# A nanobody against an anti-sigma factor antagonist

The surface covered by this nanobody centered on an exposed strand of its target, an anti-sigma factor antagonist from Streptosporangiaceae. Beside that strand lay a hydrophobic patch bordered by charged side chains. Every structure and binding effect described here was computed, not measured.

Target sequence: MDPSSCTHPLWMVCRVTGEVDIATAHALREHLLTALDQPGHRILLDLSAVTFMDASGLDVLVFVKRMAVRRGGALRLLAPPAAICRLLTASGLLGHFAMSHELEAPEQTELILPAT

Starting nanobody: DVQLVESGGGLVNPGGSLRLSCAASGRTISGDIMGWFRQAPGKEREFVVAIFRGVSLPDAVSLEGRFTISRDNAKNTVYLQINSLRPEDTAVYYCASFRRRSDITPVSAESPDYWGQGTLVTVSS

Here is the predicted structure of the unmutated complex.
């Protein structure tokens, strides 16, 4: 632990894969709250690999965002699939989250460049 | 397996601008979190800004607005544009890469998998 390094905000980049439903939502919430305990209280949440989300998943997002704001931090969503965007819209929550859609070309086959 | 080489540092006047480059070789960095850090004389290395898939992750408390990160995936290169330079910006600037972990990747000075050698920026006082 570095006691002097805690004065700068940090970003925690978190990836969620698979399904977020009643069976998985509690674990997700606990993981995100742990990430939120870091200095800065800032999470970039990568949703690009989520295959399903229901109301229990939305509840996690709302709760974590509220905790982030209370601590002076932020929750930002990256690349939510269309189904999640539809769920947020249907729930009246689309405008409640800062979102970024992927602006770069899709990831390419890894290119190994010679050392120079 | 990746080498990061910073360039573009130098001596600049207060209020000036500078663009630093970080060229990567050995591996494509487009899937990594890429970041810039700096270390002023007598101080610990501190986070400046990072980028992941086109999303900028700045230090919003002290540096937001003057430091802009960008990425050119075709050149496998990350840039740092520094505007309105001040004497307190004098430091060695380091490029760093963070391979993604399975679910959480902290963007801090303790987390990078690879560091560049650094490029010195001196702002006259």
């Amino acid at each position: 632990m570095d006691p002097s390094s805690c004065t700068h905000p940090l970003w925690m980049v978190c990836r969620v894969t698979g399904e977020v439903d009643i069976a998985t939502a509690h674990a997700l919430r606990e993981h995100l709250l742990t990430a939120l305990d870091q200095p800065g209280h800032r999470i970039l949440l990568d949703l690009s690999a989520v295959t399903f989300m229901d109301a229990s998943g939305l509840d996690v997002l709302v709760f974590v965002k509220r905790m982030a704001v209370r601590r002076g931090g932020a929750l930002r969503l990256l690349a939510p699939p269309a189904a999640i965007c539809r769920l947020l819209t249907a729930s009246g929550l689309l405008g409640h989250f800062a979102m970024s859609h992927e602006l770069e070309a899709p990831e390419q086959t890894e290119l190994i460049l010679p050392a120079t | 397996d990746v080498q990061l080489v910073e360039s573009g540092g130098g001596l600049v006047n207060p209020g000036g601008s500078l663009r630093l480059s970080c060229a990567a070789s050995g591996r494509t960095i487009s899937g990594d979190i890429m970041g810039w850090f700096r270390q002023a004389p007598g101080k610990e290395r501190e986070f400046v800004v990072a980028i992941f898939r086109g999303v900028s992750l700045p230090d919003a408390v002290s540096l937001e607005g003057r430091f802009t990160i960008s990425r050119d995936n075709a050149k496998n290169t990350v840039y740092l544009q520094i505007n309105s330079l001040r004497p307190e910006d004098t430091a060695v600037y380091y490029c760093a890469s963070f391979r993604r972990r399975s679910d959480i990747t902290p963007v801090s000075a303790e987390s990078p998998d690879y560091w560049g050698q650094g490029t010195l920026v001196t702002v006259s006082s």

Residues are numbered sequentially along each chain, not by an antibody scheme, and every replacement was in the binder. Initially, the binder's CDR3 ran along the target strand, with D103, T105 and V107 forming backbone hydrogen bonds to target R15, V13 and W11. CDR2 covered target W11, V13, L44 and L78. Each mutant was built on and compared with the incumbent, the best design up to that point.

## The hydrophobic patch and the strand edge

Predicted affinity for the target was reduced after L57S. The leucine had rested against target W11 and L44, and the serine mutant could not be docked reliably. A small polar side chain probably left that greasy surface poorly covered.

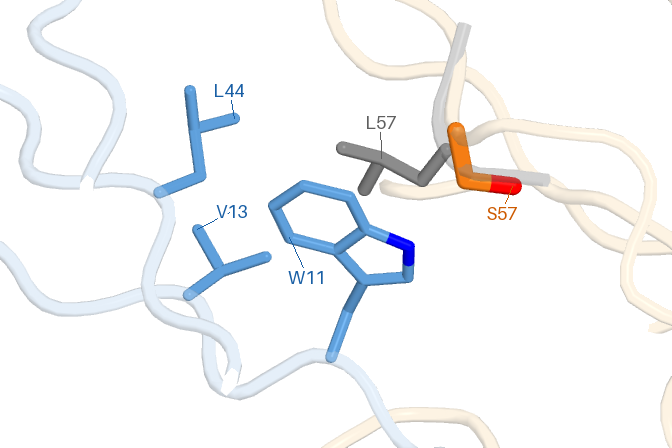
L57S overlaid on the earlier pose, with the old side chain in gray, the new one in orange and target W11, V13 and L44 in blue. The close-ups each come from a single predicted structure, whose polar contacts are dashed; some don't hold up in repeat predictions, and the text doesn't count them.

S102W was a large predicted loss for binding. The binder's serine had only grazed target R15, and no dependable pose emerged with tryptophan. The bulky ring may have crowded the strand edge, though no contacts were available to show it.

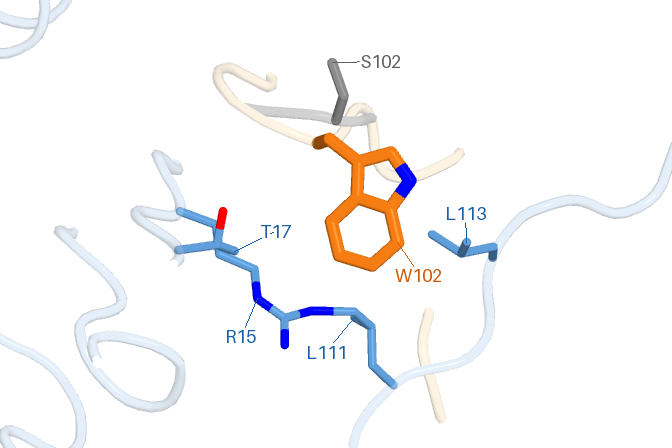
S102W with target R15, T17, L111 and L113.

Once G31S/L57R was made, the modelled interaction was severely undermined. Binder G31 had made no lasting contact, whereas L57 had covered target W11 and L44. The mutant's placement was uncertain. A charge on that hydrophobic patch was a plausible cause, but the two replacements were not separated.

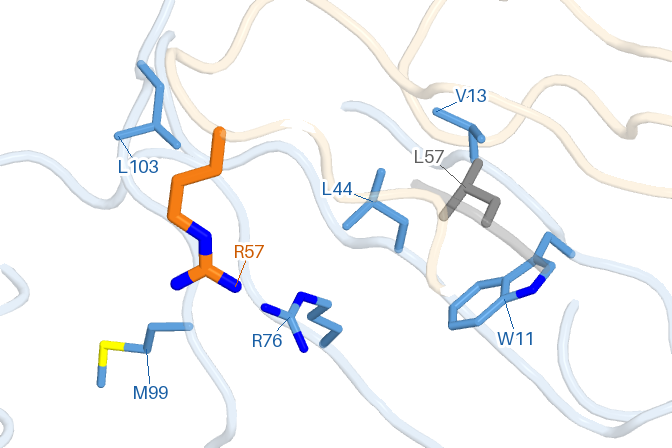
L57R overlaid on the earlier pose, near target W11, V13, L44 and R76.

## Between the strand and the neighboring helix

Computed affinity improved greatly after D103W, and this mutant became the incumbent. The aspartate had contributed only its backbone hydrogen bond to target R15. Tryptophan kept that bond and also lay against target C14 and the helix residue H31, suggesting that nonpolar surface there had been going unused. The pose shifted too: binder R53 gained a salt bridge to target D46 and a hydrogen bond to S48, while binder I104 reached target M12.

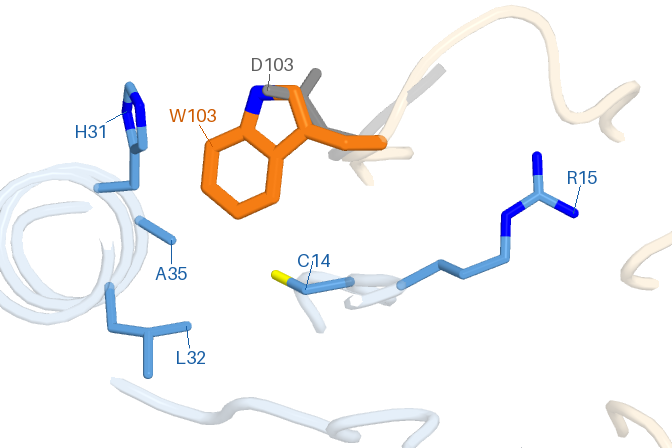
D103W with target C14, R15, H31 and L32, the old binder overlaid on the new pose.

G54H/L57F/W103Q was a heavy loss for predicted binding, and left no trustworthy pose. Binder G54 had only brushed target L103 and E104, while L57 had sat on the hydrophobic patch. Polar glutamine probably could not match the tryptophan's packing against target C14 and H31, although either larger CDR2 residue might also have interfered.

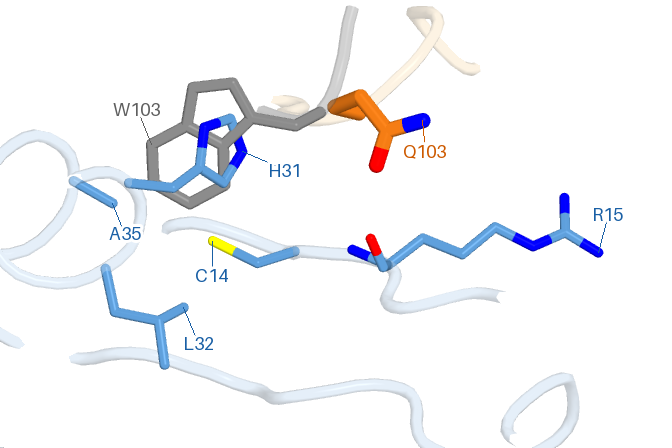
W103Q with target C14, R15, H31 and L32.

With R53K/W103F, the computed interaction was badly undermined. Lysine kept the salt bridge to target D46 and formed another with E102, but lacked the arginine's hydrogen bond to S48. Phenylalanine held the backbone bond and touched target R15, V16, L28 and H31, but no longer C14. Either lost contact could have mattered, and similar chemistry had not ensured a similar fit.

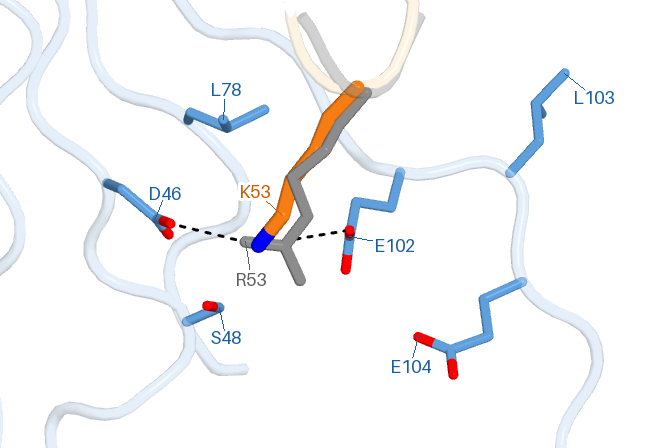
R53K with target D46, S48, L78 and E102.

## Around target V13, R15 and D46

Expected affinity improved after R100M/T105V, and both replacements were carried forward. Binder R100 had formed a salt bridge with target D46, but had also pressed against the like-charged R15. Methionine instead packed on target V13, presumably easing the repulsion, although binder R53 now lay near R15. Valine kept the threonine's backbone bond to target V13, and its own contribution was unclear.

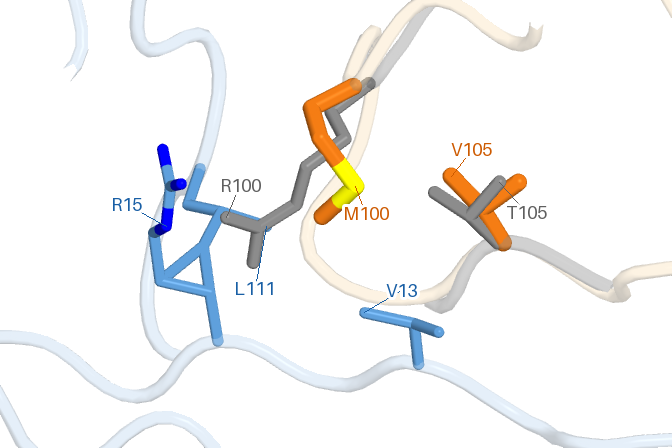
R100M/T105V with target V13 and R15, the old binder overlaid on the new pose.

F52Y/L57M/W103M was a predicted gain for binding and became the incumbent. Tyrosine preserved the phenylalanine's packing on target V13, L44, D46 and L78, and added a hydrogen bond to D46. The flexible M57 reached target V13 as well as W11 and L44. Binder M103 kept the backbone bond and contact with target H31, giving up C14 and L32.

Nearby, binder I104 exchanged target M12 for H31, and binder P58 lost its hydrogen bond to target R42. The added CDR2 contacts may have outweighed these losses, but no replacement could be credited alone.

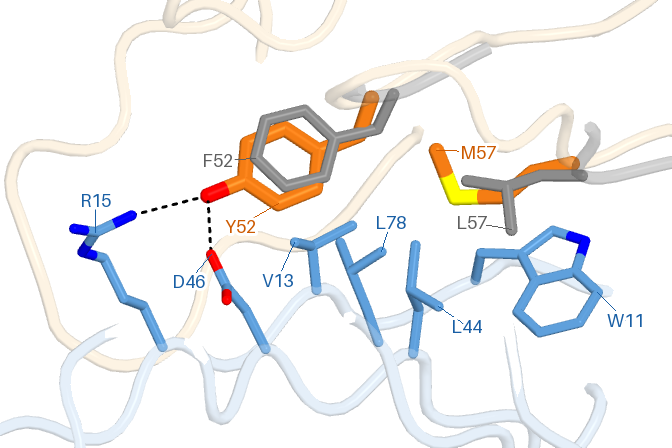
F52Y/L57M with target W11, V13, L44, D46 and L78.

Once R53I/V55I/P106I was made, the predicted interaction was strongly undermined. Binder I53 merely skimmed target E104, losing the arginine's salt bridges to D46 and E102 and its hydrogen bond to S48. In the shifted pose, binder I55 extended from target L44 to L78 and S100, and binder I106 stayed on target M12 as proline had. The extra packing apparently could not repay the lost polar bonds.

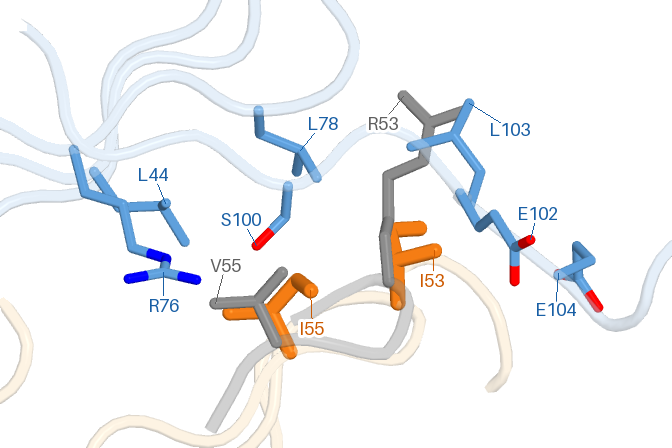
R53I/V55I with target L44, L78, S100, E102 and E104.

Modelled affinity was sharply reduced after M100R. Packing on target V13 disappeared, a positive charge returned beside target R15, and the pose moved. This lone reversal supported the inference that methionine had contributed to the earlier gain from R100M/T105V.

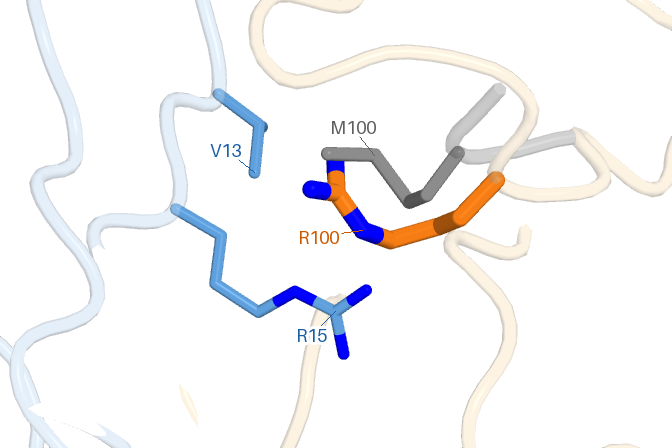
M100R with target V13 and R15.

## Side chains on both flanks of the strand

I33Y/M57F was a major loss for computed binding. Tyrosine touched target V13, as isoleucine had, and added a hydrogen bond to the backbone of target W11. Phenylalanine covered target W11 and L44 but missed the methionine's contact with V13. The binder adopted a different pose, perhaps because two rigid rings did not fit the original arrangement.

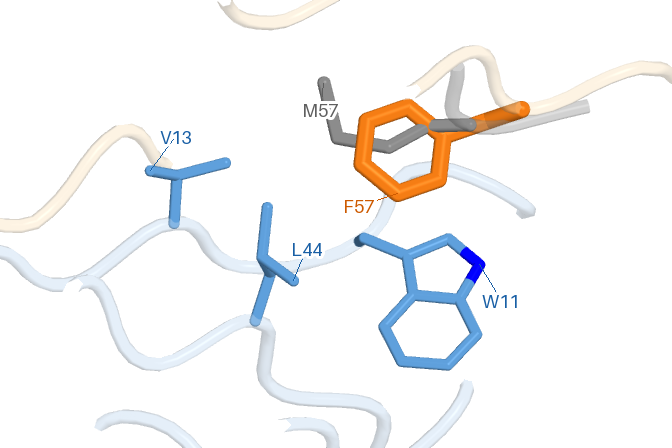
M57F with target W11, V13 and L44.

With I104V, the predicted interaction was preserved at about the incumbent's level, and isoleucine was retained. The shorter valine still touched target C14 but no longer reached H31 or A35. Those helix contacts therefore seemed to add little from this position.

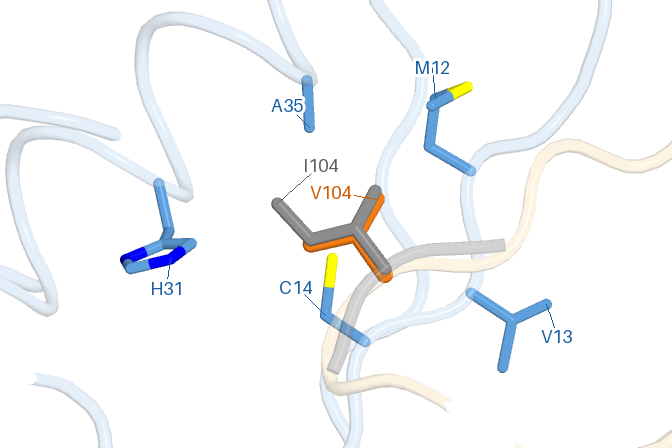
I104V with target C14, H31 and A35.

Predicted affinity fell steeply after Y52L/M103W. Leucine kept target L44 and L78 but lost the tyrosine's contact with V13 and its hydrogen bond to D46. Tryptophan regained target C14, and in the shifted pose binder I104 moved from target H31 to M12. Since tryptophan had served well here before, suspicion fell mainly on Y52L, which was not tested alone.

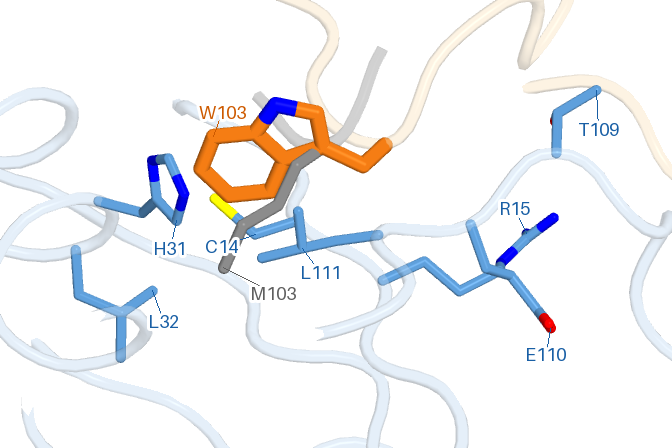
M103W with target C14, R15, H31 and L32.

M57L/M100L/V105T was an expected loss for binding. Binder L57 kept target W11 and L44 but did not reach V13, and binder L100 scarcely met V13 either. Threonine maintained the valine's backbone bond, and the pose shifted. Branched leucines seemed to cover target V13 less well than the longer methionines, though the threonine could also have contributed.

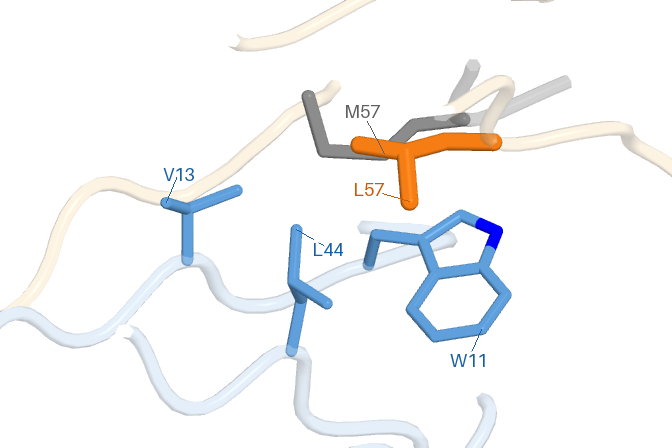
M57L with target W11, V13 and L44.

## The acidic rim beside CDR2

Once R53F/M57T/I104H was made, the modelled interaction was deeply undermined, and no credible pose was found. Phenylalanine could not reproduce the arginine's bonds to target D46, E102 and S48. Threonine offered less cover for the hydrophobic patch, and histidine put a polar ring where isoleucine had met target C14. Any of these could have been responsible.

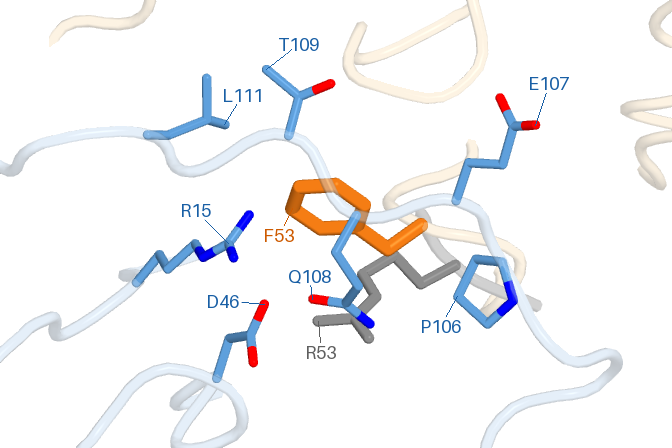
R53F with target R15 and D46.

Computed affinity was much reduced after R53Y/M103I/V107I. Tyrosine lay against target L103 and made none of the arginine's polar bonds. Both isoleucines kept their backbone bonds, with binder I103 still on target H31 and binder I107 adding target V13 to W11. Binder M100 also gained contact with target R15 as the pose shifted. The missing arginine was again the likeliest explanation.

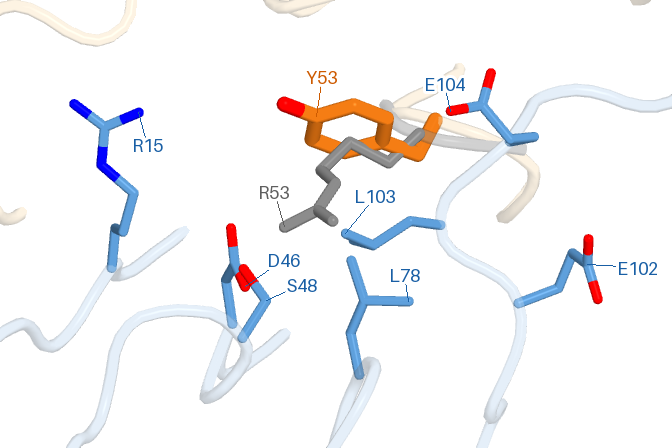
R53Y with target D46, S48, E102 and L103.

## The assembled interface

The best design overall came from F52Y/L57M/W103M. Relative to the start it carried F52Y/L57M/R100M/D103M/T105V, with a confidently modelled interface and far better predicted binding.

Its sequence: DVQLVESGGGLVNPGGSLRLSCAASGRTISGDIMGWFRQAPGKEREFVVAIYRGVSMPDAVSLEGRFTISRDNAKNTVYLQINSLRPEDTAVYYCASFRMRSMIVPVSAESPDYWGQGTLVTVSS

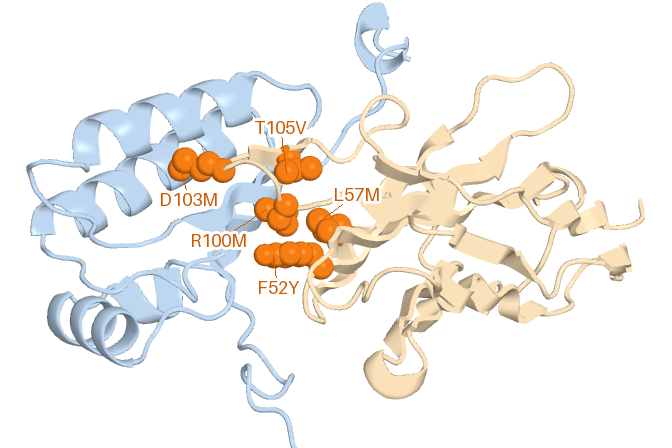
The whole final complex, with the target in pale blue, the binder in pale orange and side chains that differ from the start as orange spheres.

The predictions favored a CDR3 paired with the target strand through the backbones of binder residues 103, 105 and 107. At binder position 103, they favored tryptophan or methionine reaching target H31, while position 104 accepted isoleucine or valine against target C14. Methionines at binder positions 57 and 100 covered target V13, with M57 also spanning target W11 and L44.

At the acidic rim, the favored binder residues were Y52, hydrogen-bonded to target D46, and R53, bonded to target D46, E102 and S48. Every mutant lacking that arginine fared far worse in the predictions, although each carried other replacements too. The binder features to avoid were a positive charge at position 100, polar or charged residues at 57, tryptophan at 102 and, less certainly, aromatic rings at 33 and 57 together.